Side-chain replacements in a nanobody modeled against a RelE/ParE family toxin

The surface covered by the nanobody was a mostly helical patch on a bacterial RelE/ParE family toxin from a type II toxin-antitoxin system. Aliphatic side chains, a methionine and a tyrosine lay there among acidic residues, and a strand contributed a phenylalanine. All complexes were computer models, and all binding outcomes were predicted from them rather than measured.

Target sequence: MRERRVVFAPEAAEDLVGLYDWIAQQASPSVAMAYLERVEAFCLRLRIGSERGHLRADIRPGLRIIGFERRLTIAFVVGEDAVTILRVFAAGRNWEQSL

Starting binder: QLQLVESGGGLVQAGGSLRLSCTASGRPFTIGWFRQGPGKEREFVARIIWVFGITYYADSVKGRFTISRDNAKNTLYLQMNSLKSEDTAVYYCAAELGSGSDNPEDYDSWGKGTRVTVSS

Modelled complex:
Amino acid sequence: MRERRVVFAPEAAEDLVGLYDWIAQQASPSVAMAYLERVEAFCLRLRIGSERGHLRADIRPGLRIIGFERRLTIAFVVGEDAVTILRVFAAGRNWEQSL
Amino acid sequence: QLQLVESGGGLVQAGGSLRLSCTASGRPFTIGWFRQGPGKEREFVARIIWVFGITYYADSVKGRFTISRDNAKNTLYLQMNSLKSEDTAVYYCAAELGSGSDNPEDYDSWGKGTRVTVSS
């Protein structure tokens, strides 16, 4: 069983901050924090069994996408020692053009 | 508003190390360190997005300072190595429940500060 580090690219970090701000504005900071904690936990599970989701090599070599609670699309790549989270998109976004 | 309590400041010789701590009364989204040197405005040092452990550093401290946190203790740390006289300042812990930034005006919770003096 191969274990990999989970690393967030700068663009993914910006996506997560934006997601936090949006939820905090729509509901509250505490709701936003709880949601983001679940997102983190989900991403960290990619540490083991990293080759999940749907391979989208048609968009970008090695690109994988996986859904979270039917609300987010998480784009990532699996390297030798790390899983890199590239972007985190809200559901219904036309995310393919942003990759 | 979070209560933030800093500790670990003191007098240290140039080239030395100190570790600052900041205990928070609750969990922030963004928390970090700012400092104010003599006759200067408060400036950004480092911050961390607590949930993801994503860190940001001022250029002047990259490679010398390390920010980290301990989830179990709700405690933020700043490990300061290779200290220089220009690092002499009062160091403040600051937190925000919104997205943080390098701008101190975006932070709504502040500690009282801990003094770091670097002697040559």

Numbering ran sequentially along each chain, without an antibody scheme, and residues belong to the binder unless marked as the target's. At the start, F29 lay against target V17, Y20 and M33, and V51 against target M33, E37 and E40. F52 touched target F8, L16, L36 and E40, while I54 met target F8 and A13. R27 formed a salt bridge with target E37, L97 made a backbone hydrogen bond to target Y20, and S99 was hydrogen bonded to target D21. Each design was built on the current lead, the best binder so far, which was initially the starting sequence.

Design 1 made the replacement F29M at the ring that touched target V17, Y20 and M33. With this replacement, affinity was predicted to decrease. The variant could not be placed reliably on the target, so its contacts were unknown. A flexible methionine may have filled this site less well than a broad, rigid ring.

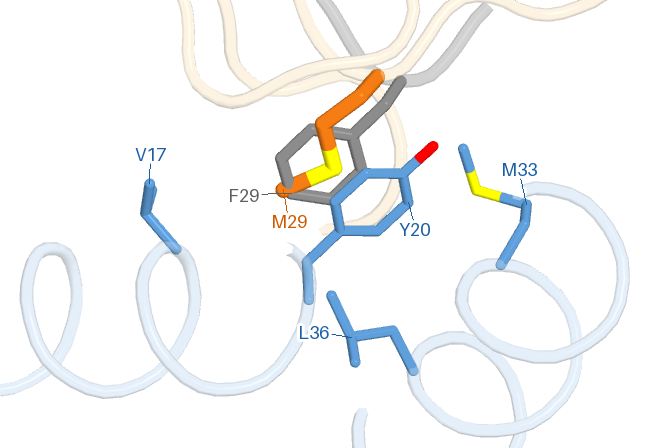
F29M beside target V17, Y20, M33 and L36, with the old side chain in gray, the new one in orange and target residues in blue. In every panel, a dashed line is a polar contact in that particular model; the text goes by what most predictions agree on, which may be fewer bonds.

Design 2 examined R27D+F29L, altering both the salt bridge partner of target E37 and the ring on target V17, Y20 and M33. Predicted binding was greatly diminished, and no dependable complex emerged. An aspartate would probably be repelled by target E37, although its effect could not be separated from that of the smaller leucine.

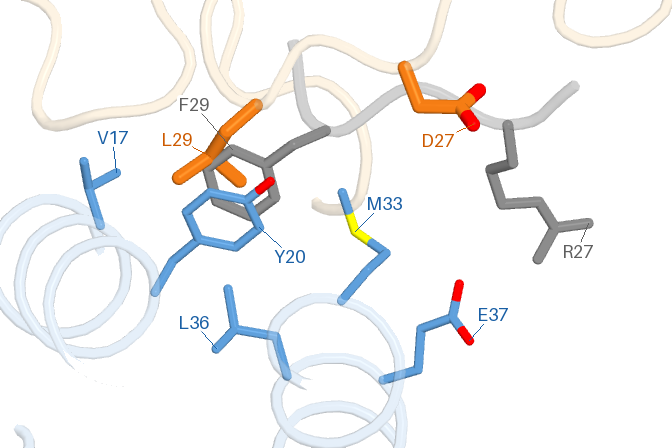
R27D+F29L with target V17, Y20, M33, L36 and E37.

Design 3, F29M+I49Y, again replaced the ring on target V17, Y20 and M33, along with an isoleucine that only grazed target V17. Computed binding was on par with that of the current lead, which was retained. M29 touched target Y20 and M33, while Y49 rested on target V17. Elsewhere, V51 reached target L36, R69 formed a salt bridge with target E40, and I54 left target F8. Since F29M alone had fared worse, the tyrosine appeared to compensate, perhaps by covering target V17.

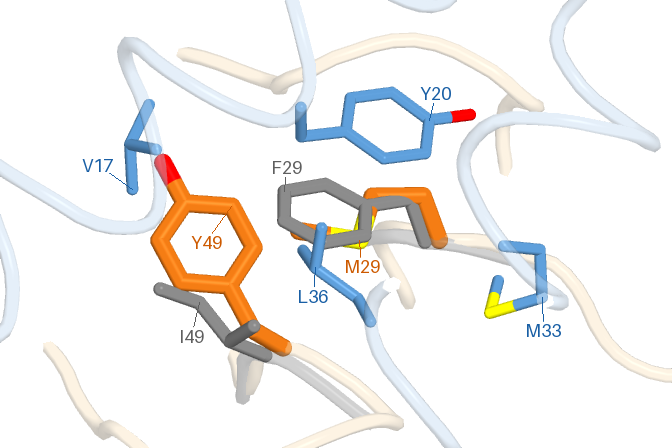
F29M+I49Y with target V17, Y20, M33 and L36.

Design 4, F29L+L97G, changed the same ring and the leucine that made a backbone hydrogen bond to target Y20. The binder bearing this pair underperformed the current lead in the prediction, and its position on the target was uncertain. Less nonpolar surface at position 29 or a looser backbone at position 97 could have been responsible.

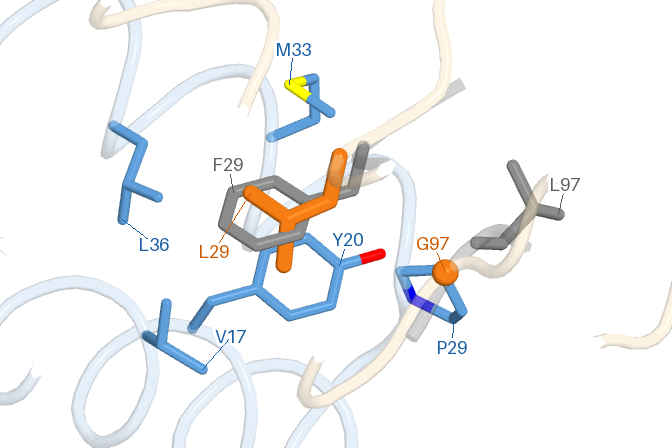
F29L+L97G with target V17, Y20, P29, M33 and L36.

Design 5, F52R+L97F, replaced the ring against target F8, L16, L36 and E40 and the leucine bonded to target Y20. With these replacements, affinity was expected to fall sharply. Modeling gave no trustworthy arrangement. Burying a charge among nonpolar side chains was a plausible cost, even with target E40 nearby, but L97F may also have contributed.

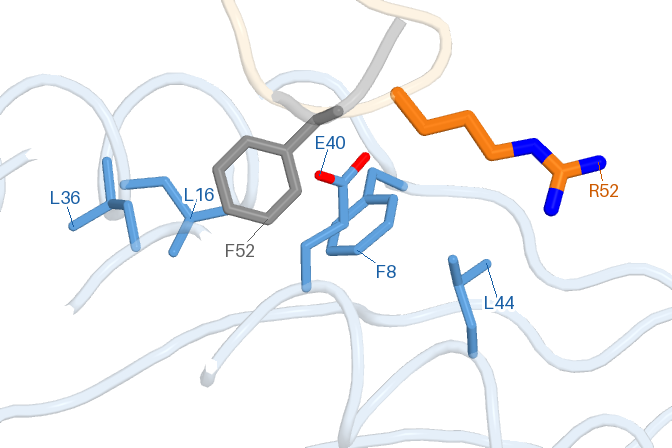
F52R with target F8, L16, L36, E40 and L44.

Design 6 examined T30I+I31M, at positions just after F29 that made no persistent contact with the target. Predicted binding was enhanced, and this design became the current lead. Neither new side chain engaged the target steadily, although F52 gained a contact with target V39. An indirect effect on loop shape was possible, but the contacts did not establish a cause or show which replacement mattered.

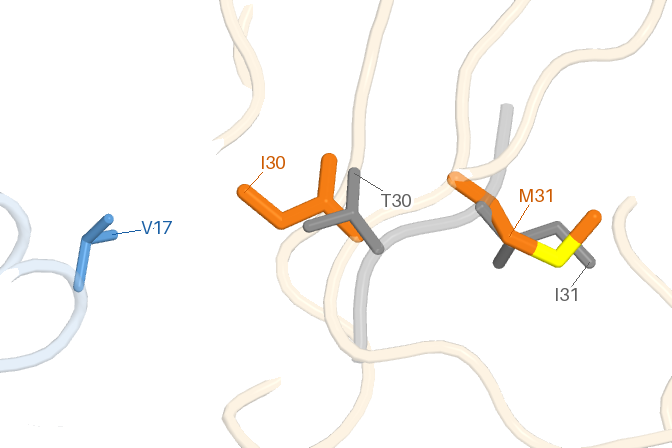
T30I+I31M with target V17.

Design 7, I30T+W50R, restored the threonine and replaced a tryptophan, with neither outgoing residue in steady contact with the target. Modeled binding afterward was similar to that of the current lead, so the pair was not kept. T30 stayed out of contact, R50 lay against target M33, and F52 gained a backbone hydrogen bond to target E40. However, F29 lost target V17, V51 lost target M33 and I54 lost target F8, so gains and losses may have canceled.

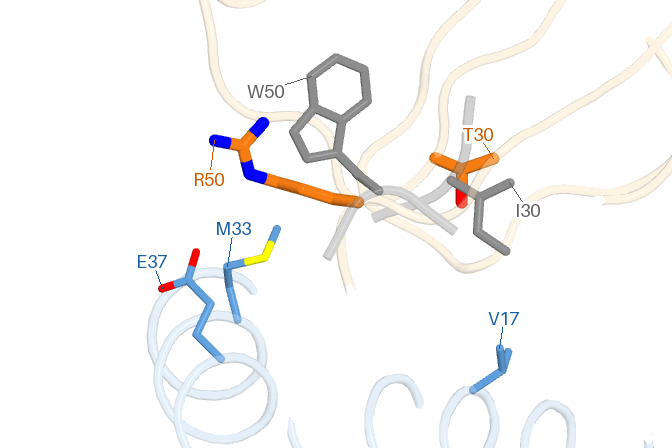
I30T+W50R with target V17, M33 and E37.

Design 8 introduced L97D where leucine had made a backbone hydrogen bond to target Y20. The binder bearing it was predicted to outperform the current lead and took its place. D97 both hydrogen bonded to and packed against target Y20, and it touched target P29. F29 also reached target L36, while S99 gave up part of its hydrogen bonding to target D21. A short carboxylate can accept a hydrogen bond from a tyrosine hydroxyl, which may explain why aspartate suited this spot.

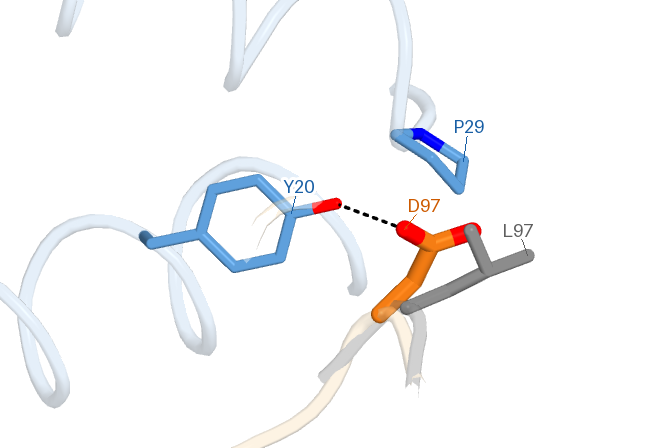
L97D with target Y20 and P29.

Design 9 made the replacement R27W at the arginine paired with target E37. With tryptophan there, a large decrease in affinity was predicted. No reliable binding geometry was found. A bulky, neutral ring could not form the salt bridge and may also have been hard to accommodate.

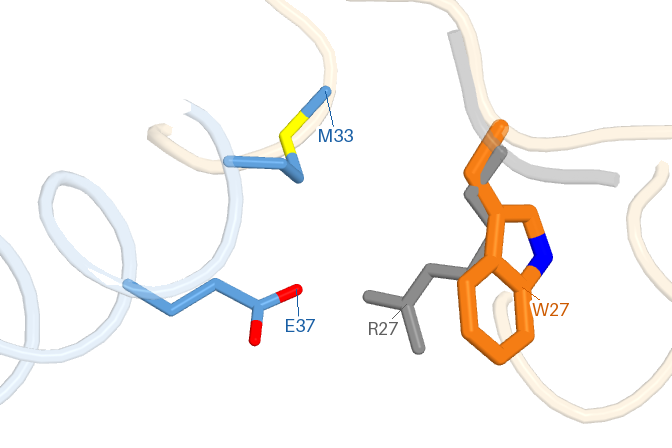
R27W with target M33 and E37.

Design 10 examined R27Q, exchanging the same partner of target E37 for a neutral polar residue. Computed binding was greatly diminished. Q27 only brushed target M33 and E37, and F29 lost target L36. Because glutamine added no bulk, this result suggested that the charge and reach of arginine were what the position needed.

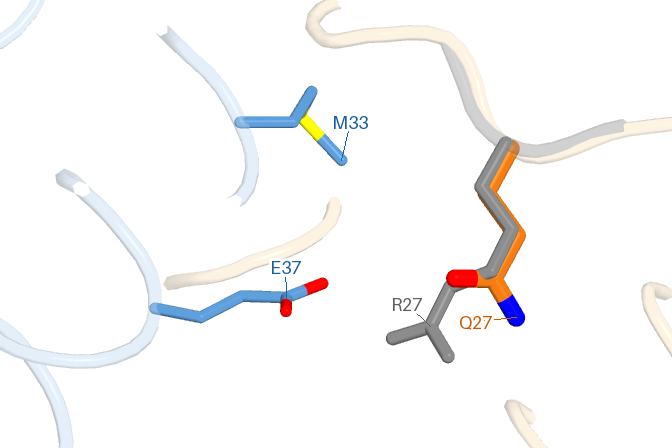
R27Q with target M33 and E37.

Design 11, F29N+I54E, replaced the ring then touching target V17, Y20, M33 and L36 and the isoleucine on target F8 and A13. Predicted binding was far worse than that of the current lead, and the complex could not be modeled with confidence. Both replacements put polar groups where nonpolar packing had been, so either could have been costly.

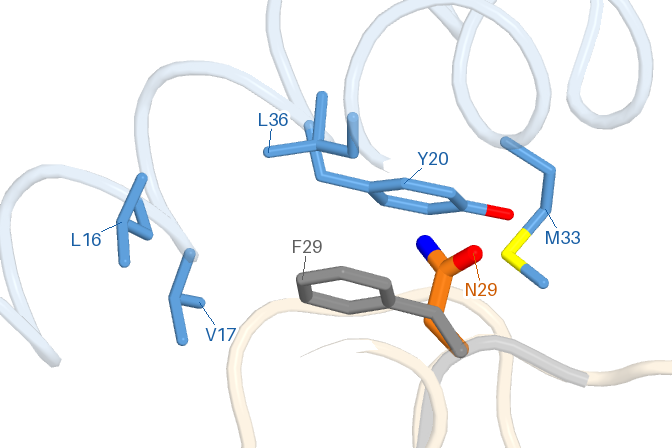
F29N, with the variant overlaid on the earlier design's pose, beside target L16, V17, Y20, M33 and L36.

Design 12, I54V, removed a single carbon from the side chain touching target F8 and A13. In the prediction, this binder underperformed the current lead by a wide margin. V54 kept target A13 but no longer reached target F8. F29 lost target L36, F52 lost target V39, and the hydrogen bond from D97 to target Y20 gave way to a backbone one. The extra length of isoleucine may have helped seat the wider interface, although loss of the target F8 contact had been tolerated in designs 3 and 7 and was not a full explanation.

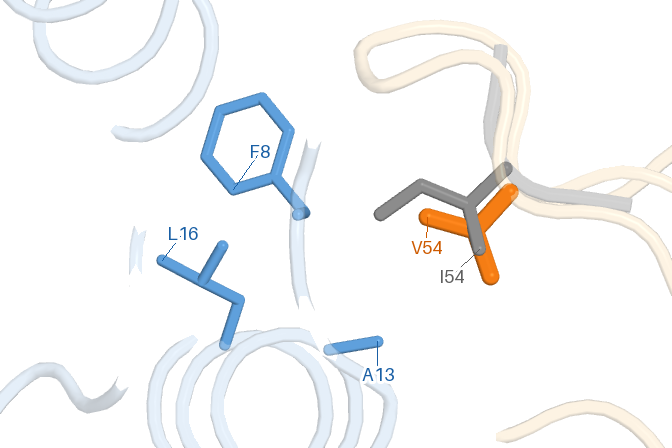
I54V with target F8, A13 and L16.

Design 13, F29W+D97Y, enlarged the ring on target V17, Y20, M33 and L36 and replaced the aspartate that engaged target Y20 and P29. With this pair, affinity was expected to stay about the same, and the current lead stood. W29 kept the old contacts except target M33, which R27 now touched. Y97 made only marginal contact with target Y20, and S99 lost its backbone hydrogen bond to target D21. Position 29 seemed to accept a larger aromatic group, whose packing may have offset the lost polar contacts.

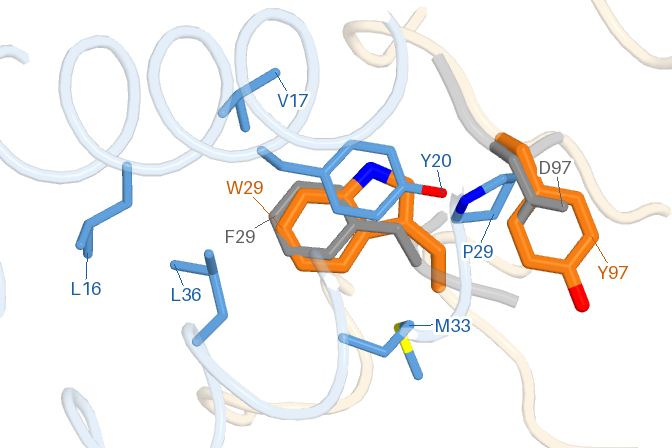
F29W+D97Y with target L16, V17, Y20, P29, M33 and L36.

Design 14 examined P28I, at a proline between R27 and F29 that only skimmed target M33. Predicted binding was severely diminished, and the binder had no well-defined placement. So slight an original contact did not explain the result. A bulky, branched residue may have disturbed the loop that presented its neighbors to the target.

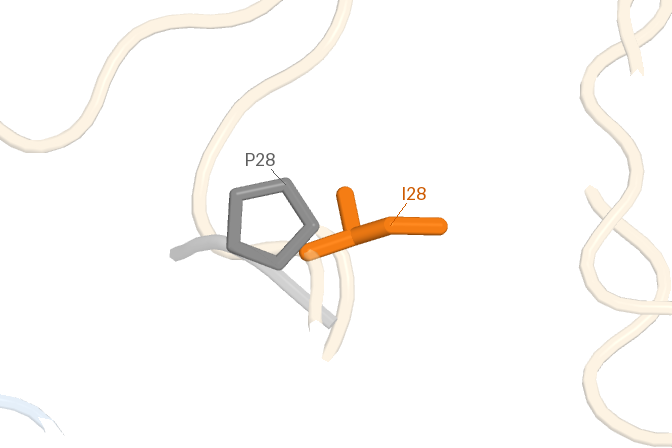
P28I, with no target residue near enough to be drawn.

Design 15, P28G+V51I, replaced that lightly touching proline and the valine against target M33, E37 and E40. Computed binding was better than that of the current lead, and both replacements were carried forward. G28 made no lasting contact, whereas I51 kept the valine's partners and added target L36. Packing of I49 on target V17 and of D97 on target P29 was lost. Isoleucine may have filled its site more completely, and glycine may have let the loop adjust without added bulk, but neither was tested alone.

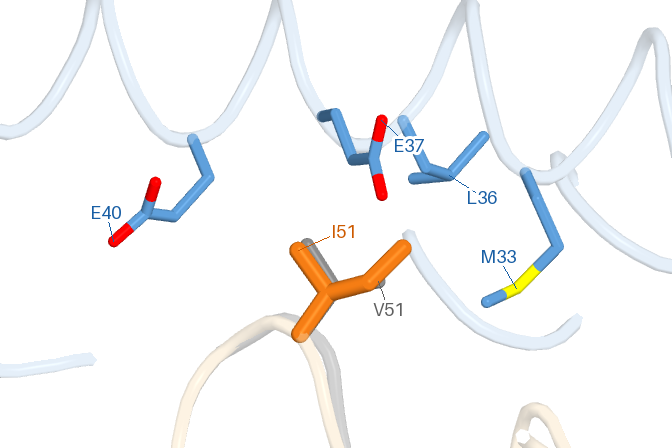
V51I with target M33, L36, E37 and E40.

Design 16 introduced N103R at a residue with no stable target contact. The binder bearing it was predicted to perform like the current lead and was not adopted. R103 also made no stable contact, suggesting that a positive charge offered little unless it reached an acidic partner.

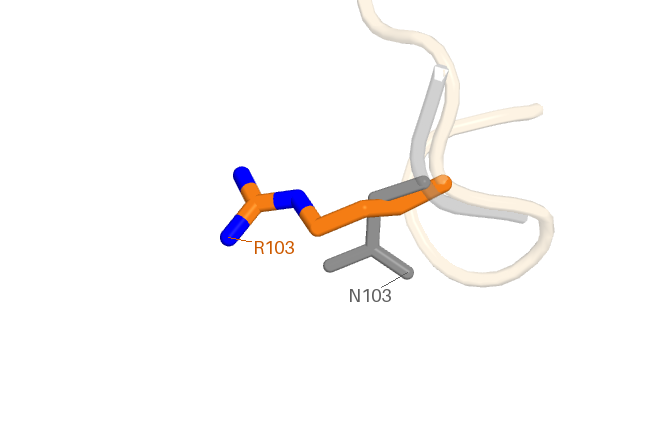
N103R, with no target residue near enough to be drawn.

Design 17, F29Y+F52R, changed the ring on target V17, Y20, M33 and L36 and the ring on target F8, L16, L36 and E40. With both replaced, affinity was predicted to drop steeply. The models did not settle on a credible complex. As in design 5, arginine in a largely nonpolar site was a likely cause, but the effect of the added hydroxyl at position 29 remained unresolved.

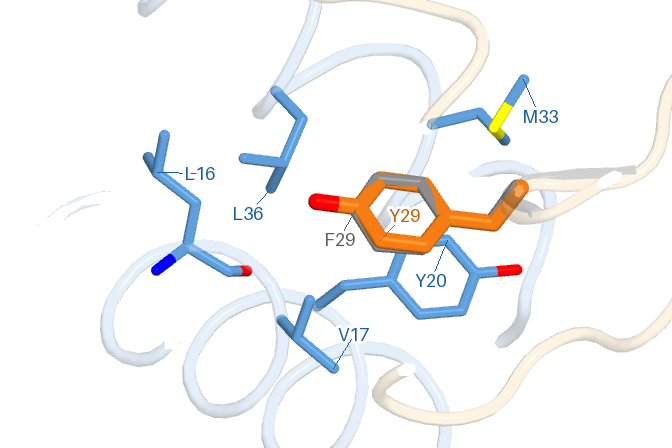
F29Y, with the variant overlaid on the earlier design's pose, beside target L16, V17, Y20, M33 and L36.

Design 18 examined I30W+F52L, replacing an isoleucine without steady contacts and the ring on target F8, L16, L36 and E40. Modeled binding was greatly diminished. W30 scarcely reached target V17, and L52 retained only target L16 and E40. F29 also lost target L36, and D97 no longer packed against target Y20. Leucine was probably too small to span the site, although the bulky tryptophan could have shared responsibility.

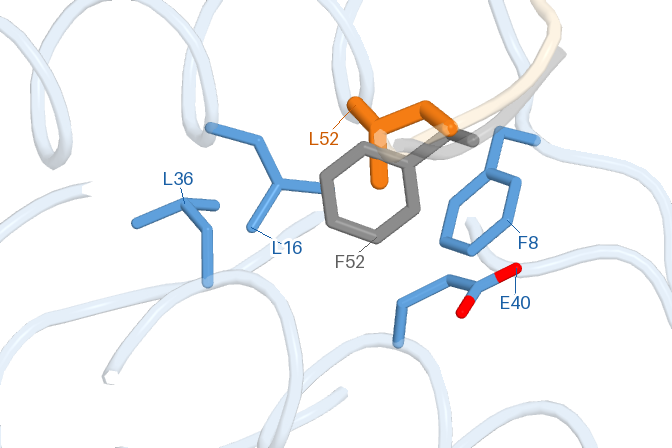
F52L with target F8, L16, L36 and E40.

The best binder overall was design 15, which carried P28G+T30I+I31M+V51I+L97D relative to the start. Its predicted binding was far better than that of the starting nanobody, and its interface was modeled with confidence.

Final binder: QLQLVESGGGLVQAGGSLRLSCTASGRGFIMGWFRQGPGKEREFVARIIWIFGITYYADSVKGRFTISRDNAKNTLYLQMNSLKSEDTAVYYCAAEDGSGSDNPEDYDSWGKGTRVTVSS

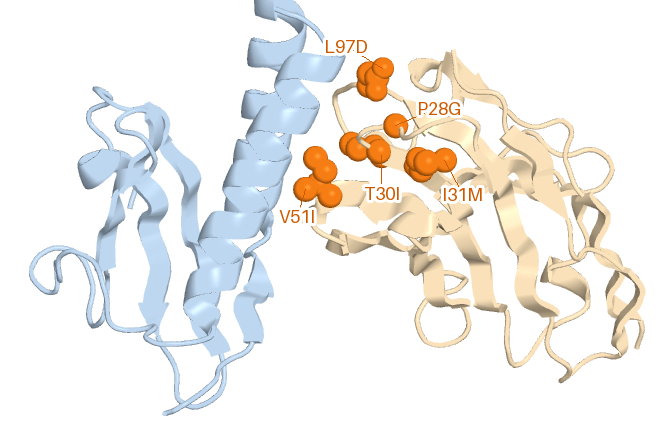
The whole final complex, with the target in pale blue, the binder in pale orange and side chains that differ from the start as orange spheres.

Taken together, the predictions favored a closely fitted nonpolar interface carried by binder positions 29, 51, 52 and 54. Position 29 was well served by phenylalanine against target V17, Y20, M33 and L36, with tryptophan tolerated in one combination. Phenylalanine at 52 spanned target F8, L16, L36 and E40, and isoleucine at 54 reached both target F8 and A13. Isoleucine at 51, against target M33, L36, E37 and E40, was favored together with glycine at 28. The preferred polar contacts were an arginine at 27 paired with target E37 and an aspartate at 97 hydrogen bonded to target Y20. Isoleucine at 30 and methionine at 31 helped as a pair without steadily touching the target.

The predictions disfavored removing the positive charge at 27, placing isoleucine at 28, shortening the side chain at 54, and giving up the ring at 29 without compensation. Designs that put polar or charged residues into the nonpolar sites, or a smaller residue at 52, also fared poorly, although that evidence came only from combined replacements.